Interviewer: The target is a Transposase IS30-like HTH domain-containing protein from Bacillota: MARKYRFLSYEDRLKMESMLKNNMSVAAIAGELGMTRAAIYAELRKVGKAKDQKSYSADEAQKQLRR

The starting antibody Fv, numbered sequentially along each chain, is: VH: QVQLQESGPGLVKPSETLSLTCTVSGGSISSGNYEWGWIRQPPGKGLEWIGSIYSRGSTNYNPSLKSRVTISVDTSKNQFSLKMNSMTAADTAVYYCARGQGVVVSTEDGDIYDTFIYWGQGTLVTVSS VL: QSALTQPPSVSGAPGQRVAISCTGSSAFITREMPIHWYQQLPRTAPKLLIYGNRNRLSGVPDRFSGSQSGTSASLVITGLQPEDEADYFCQSYDLTRNSNVFGTGTKVTVL

The predicted pose of the binder on its target:
């Protein structure tokens, strides 16, 4: 795969939070952020939100993951 | 109602490039955040995802096919297209276009699942000399 | 890399129960990567039946149900009807390959 890893910035997390609350799917969010579905699911899993996606909080994720 | 229709040649010679177009009606490619996919099915066999393009132009390809696949979107014509290089007999299949979208679970708060809900009727592409 | 394996065929008489398994060769069938099920009637495109392991799409009869446990999922058809004769495919997402993956397909025959 030619795609390079990039990390979610706080700005990315804010966009992700907004998109999840607006009922955007993980595939759509990945497309919008220029990331893979795997990267978005990894973020959700790291903060325990893989099964409760609309409760994802950019502030909490930033705090927990120290990025 | 969103409808998808494949168009393109039904016969391709070995080593040539397949070019297919999916025309979308009843909805706009640019108006949502959908996955616009190409899936193929060799006669009597299973489904293989080829790749997808999103409304904003980013792409995701099956790694097994990536080296010879290009998917593009033309929002002015409300179409998305597949090009596949270096066709062989193994590429003979029915080719489908499909729209992937999030579906919200009505009985479970908040979960959204990405699925291919709308499909074209499919077009048979035969690779033969 | 990994395929979703289904039995090639299952059969049953009208009114009977049939079950179709879908098994991954890796752990990519997880609670985060749910299984979806499609019905493909002869000479038609696939149609979504079940999404997110067990959720029926609007208009799908309740005799169709899905479940998932470990690296395996199951589609069950109770009260089998002649119109249920079709091919059935599971589908999930392979996080390692960043790819949509369809199962090998199961032909359901109504006797």
């Amino acid at each position: 795969m030619a795609r390079k890893y990039r990390f979610l910035s706080y700005e990315d997390r804010l966009k992700m939070e907004s998109m999840l609350k607006n009922n955007m799917s993980v595939a759509a969010i990945a497309g919008e952020l220029g990331m893979t579905r795997a990267a978005i699911y990894a973020e959700l899993r790291k903060v325990g939100k893989a099964k409760d996606q609309k409760s994802y909080s950019a502030d909490e994720a930033q705090k927990q993951l120290r990025r | 109602q969103v409808q998808l229709q494949e168009s393109g040649p039904g016969l391709v010679k070995p080593s040539e490039t397949l070019s297919l177009t999916c025309t979308v009606s009843g909805g706009s490619i640019s108006s949502g955040n959908y996955e616009w996919g190409w899936i193929r099915q060799p006669p009597g066999k299973g489904l293989e995802w080829i790749g997808s393009i999103y409304s904003r132009g980013s792409t995701n390809y099956n790694p097994s096919l990536k080296s010879r696949v290009t998917i593009s979107v033309d929002t002015s014509k409300n179409q998305f297209s597949l090009k596949m290089n270096s066709m062989t007999a193994a590429d003979t299949a029915v080719y489908y276009c499909a729209r992937g979208q999030g579906v919200v679970v009505s009985t479970e708060d908040g979960d959204i699942y990405d699925t291919f809900i709308y499909w074209g009727q499919g077009t048979l592409v035969t690779v033969s000399s | 890399q990994s395929a979703l394996t289904q039995p090639p065929s299952v059969s049953g008489a009208p009114g009977q129960r049939v079950a179709i398994s879908c098994t991954g060769s890796s752990a990519f069938i997880t609670r985060e990567m749910p299984i979806h099920w499609y019905q493909q009637l002869p000479r038609t495109a696939p149609k979504l039946l079940i999404y997110g392991n067990r959720n029926r799409l609007s208009g799908v009869p309740d005799r169709f149900s899905g479940s998932q446990s470990g690296t395996s999922a199951s589609l069950v058809i109770t009260g089998l009807q002649p119109e249920d004769e079709a091919d059935y495919f599971c589908q999930s997402y392979d996080l390692t390959r960043n790819s949509n993956v369809f199962g090998t397909g199961t032909k359901v025959t109504v006797l």

Designer: All structures and binding effects here are computed, not measured.

Interviewer: The first variant combines HC R56H, D111S and D114T. What happens?

Designer: HC R56 forms a salt bridge with target E32, and HC D111 grazes target K51 to Q53. HC D114, in CDR-H3, hydrogen bonds to target S25 and the backbone of V26 and A27, and touches R37. Predicted affinity is far lower, and no reliable binding mode emerges. Losing the salt bridge and the hydrogen-bonding carboxylate could both matter. The start remains the parent sequence.

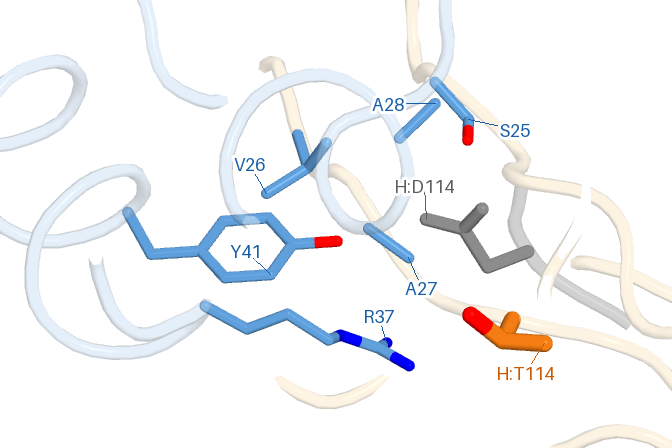
HC D114T near target S25, V26, A27 and R37, with the variant laid onto the parent's pose, the old side chain gray, the new one orange and the target blue. Dashes in these pictures mark polar contacts in a single prediction; a bond that most other predictions lack is treated as absent in the text.

Interviewer: What about LC Y93F?

Designer: This CDR-L3 tyrosine rests against target R37. Removing its hydroxyl is predicted to be advantageous, so the mutation enters the parent sequence. Phenylalanine keeps the same contact, suggesting that the ring does the work and the hydroxyl may be costly to bury.

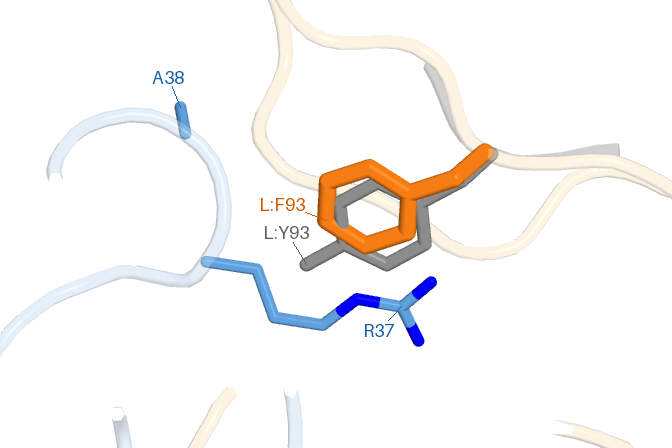
LC Y93F beside target R37 and A38.

Interviewer: And HC N33V, in CDR-H1?

Designer: The asparagine lies against target M24. With valine, predicted affinity is lower, and the parent sequence stays. Valine reaches target A28 as well as M24, but the binding mode shifts, so the added contact may come at the expense of fit elsewhere.

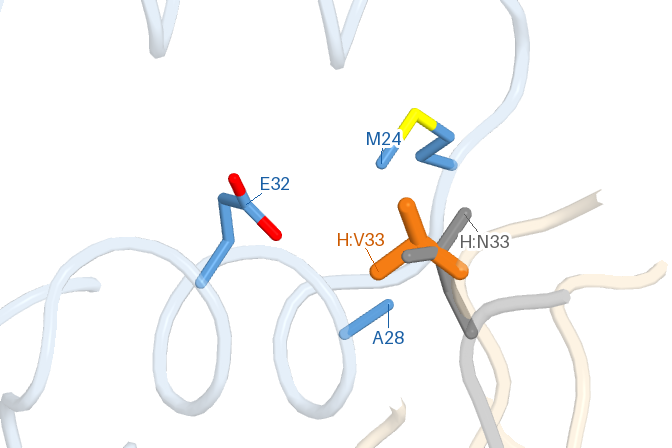
HC N33V with target M24, A28 and E32.

Interviewer: How does HC I112T fare together with LC E32D?

Designer: HC I112 lies along the target loop from N23 to S25, while LC E32 only brushes target K51. Predicted affinity is much higher, and both mutations are carried forward. Threonine keeps the loop contacts and adds a hydrogen bond to the backbone of target N23. The shorter acid on LC forms a salt bridge with target R45 and touches A50. Either new polar interaction could explain the gain.

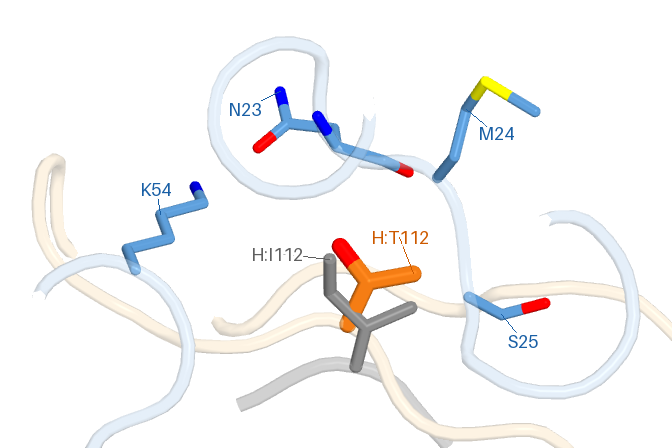
HC I112T with target N23, M24, S25 and K54.

Interviewer: What does HC G32N do?

Designer: This CDR-H1 glycine has no lasting contact with the target. The mutation is predicted to be tolerated, with essentially no change, and is not kept. Asparagine makes no lasting contact either, which probably explains the indifference.

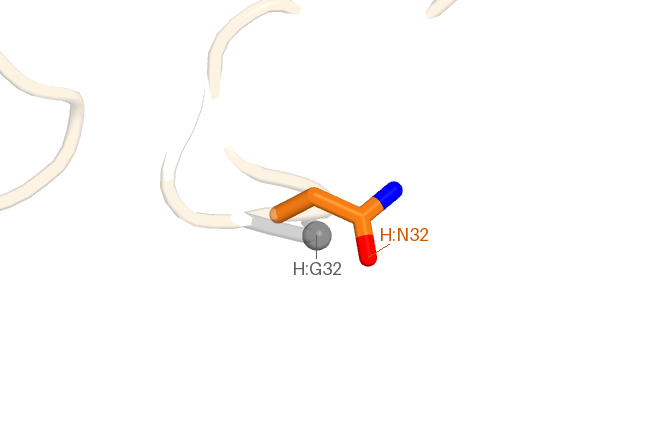
HC G32N, with no target residue near enough to be drawn.

Interviewer: Suppose HC S55A is paired with HC D111N.

Designer: HC S55 does not engage the target. HC D111 hydrogen bonds to the backbone of target Q53 and K54, but sits close to the like-charged target D52. The pair is predicted to be severely damaging and is dropped. Asparagine removes the repulsion and bonds to the target backbone from K51 to Q53. However, HC G110 loses its bond to target K54, and HC T112 switches its bond from target N23 to M24. CDR-H3 may settle less favorably, though an indirect effect of HC S55A is also possible.

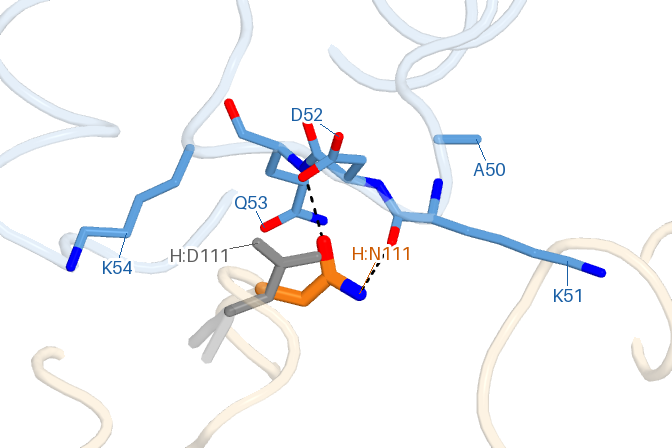
HC D111N beside the target stretch from A50 to K54.

Interviewer: What comes of HC N33I with HC S58R?

Designer: HC N33 now contacts target A28, and HC S58, in CDR-H2, just skims target R3. Predicted affinity is about the same, so the parent sequence stands. Isoleucine keeps the A28 contact, and arginine only grazes the target around G34 to T36. Neither seems to add a firm interaction.

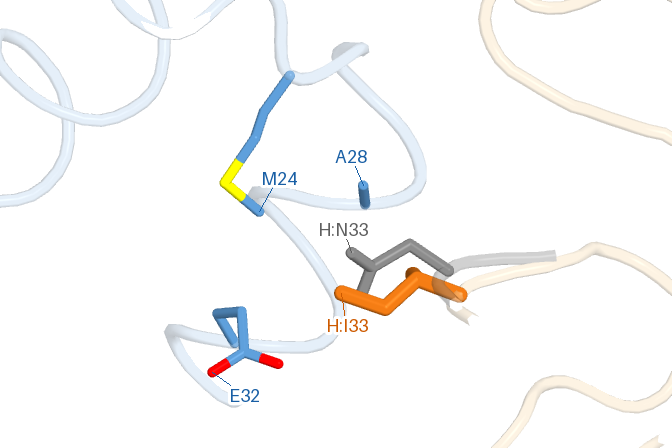
HC N33I with target M24, A28 and E32.

Interviewer: And LC P34G with LC F93Y?

Designer: LC P34 sits against target Y41, and LC F93 now touches target R37, A38 and Y41. Predicted affinity falls sharply, and neither mutation is kept. Glycine loses the contact and tyrosine retains only R37, leaving Y41 less covered. This fits the earlier preference for phenylalanine, but losing proline's rigidity in CDR-L1 could contribute too.

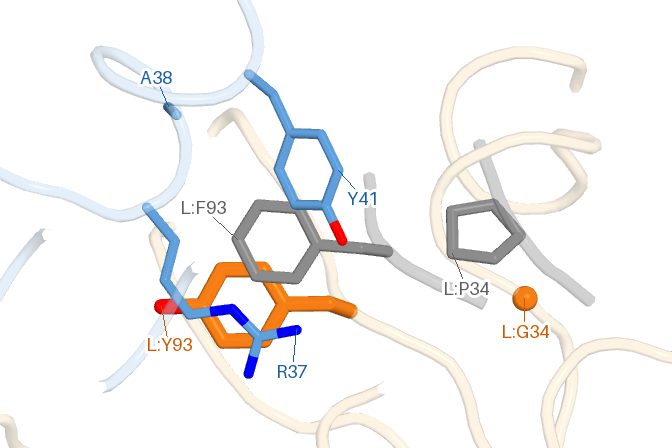
LC F93Y and P34G with target R37, A38 and Y41.

Interviewer: What is the effect of LC M33P?

Designer: This CDR-L1 methionine spans target Y41 and R45. Proline is predicted to be damaging, so methionine stays. The new residue reaches only Y41, while LC D32 loses packing against target R45 and LC F93 against target A38. A long, flexible side chain probably fits this helix face better.

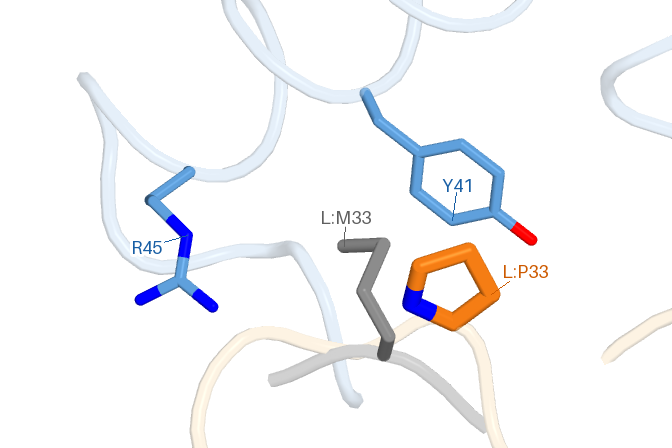
LC M33P with target Y41 and R45.

Interviewer: What if HC N33I and S58R are combined with HC G100L?

Designer: In the parent sequence, HC N33 touches target A28, HC S58 is scarcely involved, and HC G100, in CDR-H3, has no stable contact. Predicted affinity is higher, and all three are adopted. Leucine lies against target R37, although HC E35 loses its salt bridge to that residue. Isoleucine now covers target A28, G31 and E32, and arginine meets target G34 and M35, bonding to the M35 backbone. HC Y54 also gains contacts with target A27 and G31.

Since the other two mutations were neutral together, leucine appears to make the difference, perhaps by filling space and seating its neighbors better. Whether it would help alone is unknown.

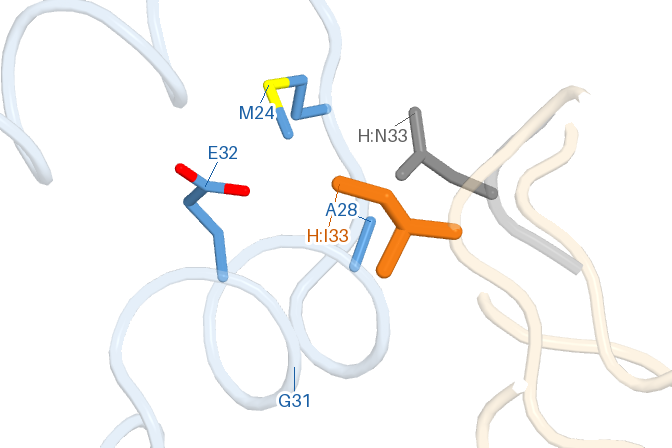
HC N33I with target M24, A28, G31 and E32.

Interviewer: How about HC I33R, T112S and D114Y?

Designer: HC I33 covers the target helix around G31, HC T112 bonds to the target N23 backbone, and HC D114 bonds to target S25, V26 and A27. The combination is predicted to be highly damaging and is discarded. The antibody binds in a different orientation, with arginine near the like-charged target K49 and tyrosine against target K54. Serine still has a backbone hydrogen bond with target N23. Losing the aspartate's bonds is a plausible cause, but the effects cannot be separated.

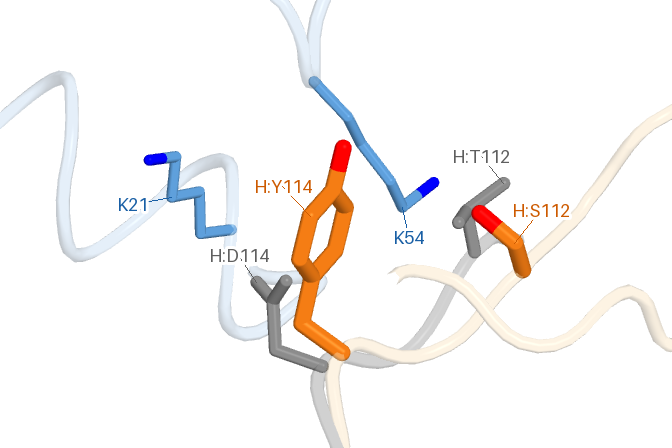
HC D114Y and T112S with target K21 and K54, the parent antibody laid onto the new pose.

Interviewer: And HC D114L alone?

Designer: The aspartate holds target S25 and the backbone of V26 and A27, where a helix begins. With leucine, predicted affinity is far lower and the model finds no convincing complex, so aspartate stays. Backbone NH groups at the start of a helix suit a carboxylate, and leucine, though similar in size, cannot accept their hydrogen bonds. That could also account for the variants containing threonine or tyrosine here.

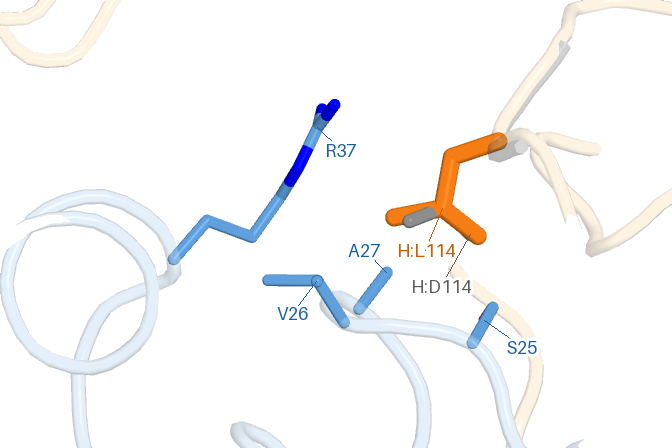
HC D114L near target S25, V26, A27 and R37, with the variant laid onto the parent's pose.

Interviewer: What happens with LC R31K, N98S and N100L?

Designer: LC R31 has no persistent contact. In CDR-L3, LC N98 touches target T36 and bonds to the A38 backbone, while LC N100 hydrogen bonds to target R37. This variant has lower predicted affinity and is set aside. Serine hardly reaches A38, leucine touches R37 without bonding, and LC L95 loses target Y41. Lysine gains a backbone hydrogen bond with target K51, apparently too little to offset the lost amide interactions.

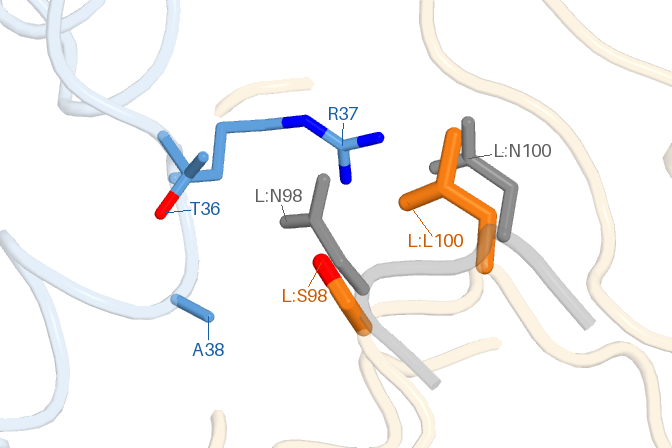
LC N98S and N100L with target T36, R37 and A38.

Interviewer: What about LC M33D?

Designer: Methionine here leans on target Y41. The mutation is predicted to be damaging, and the parent sequence is unchanged. Aspartate makes no lasting contact, even with target R45 nearby. As with proline, the result suggests that this spot favors a long nonpolar side chain.

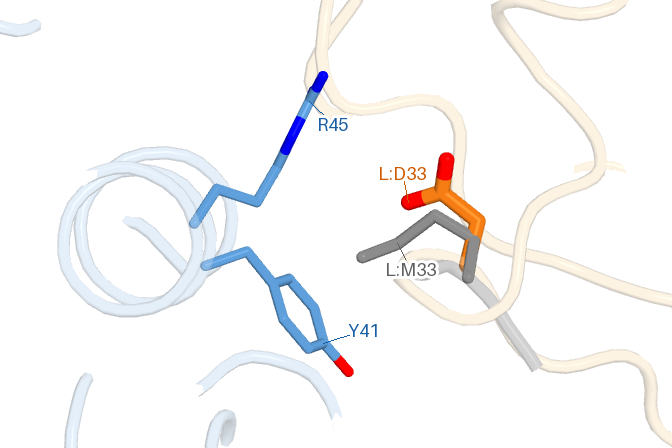
LC M33D with target Y41 and R45.

Interviewer: And HC R58S, G102L and D111E together?

Designer: HC R58 contacts target G34 and M35, HC G102 lies just within reach of target S25, and HC D111 bonds to the target Q53 backbone. Predicted affinity drops steeply, no dependable pose is found, and the mutations are left out. Serine may give up the arginine's contacts, leucine may crowd S25, and glutamate may disturb CDR-H3, but none is isolated.

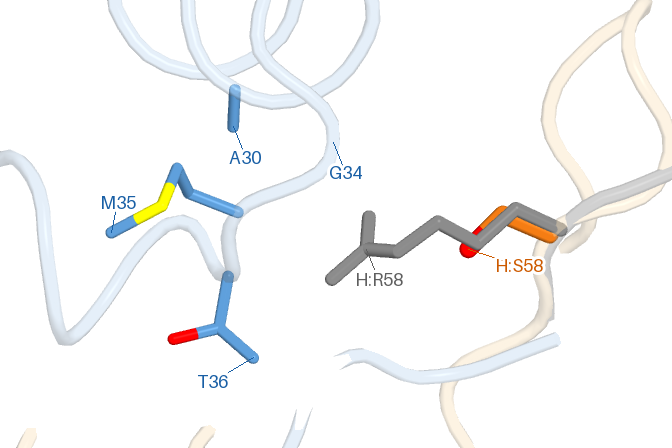
HC R58S near target A30, G34, M35 and T36, with the variant laid onto the parent's pose.

Interviewer: Which design comes out best overall?

Designer: The one carrying HC N33I, S58R, G100L and I112T with LC E32D and Y93F. Its interface is modelled with confidence, and its predicted affinity is much higher than that of the start.

Its sequence is: VH: QVQLQESGPGLVKPSETLSLTCTVSGGSISSGIYEWGWIRQPPGKGLEWIGSIYSRGRTNYNPSLKSRVTISVDTSKNQFSLKMNSMTAADTAVYYCARLQGVVVSTEDGDTYDTFIYWGQGTLVTVSS VL: QSALTQPPSVSGAPGQRVAISCTGSSAFITRDMPIHWYQQLPRTAPKLLIYGNRNRLSGVPDRFSGSQSGTSASLVITGLQPEDEADYFCQSFDLTRNSNVFGTGTKVTVL

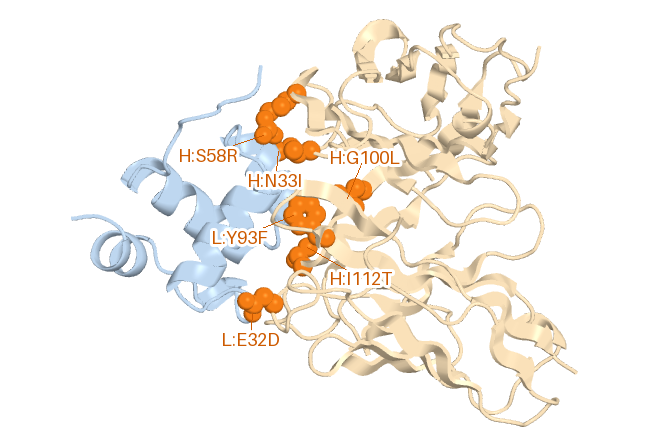
The whole final complex, with the target pale blue, the antibody pale orange and the side chains that differ from the start as orange spheres.

Interviewer: What does this target want from a binder?

Designer: The predictions favor an aspartate at HC 114, bonding to the helix start at target S25 to A27. They also favor nonpolar cover for target R37, A38 and Y41, from LC F93, LC M33 and HC L100, with LC P34 left in place.

Support from combined mutations is less certain. It points to threonine at HC 112 for the target N23 backbone, a short acid at LC 32 for target R45, and asparagines at LC 98 and 100 for target A38 and R37. HC I33 and R58 cover target A28 to M35, but show a benefit only alongside HC L100.

The predictions argue against replacing HC D114, restoring the hydroxyl at LC 93, shortening LC M33, or putting valine at HC 33. HC D111 also seems best left alone despite the nearby target D52: every variant that changes it has far lower predicted affinity, although each carries other mutations too.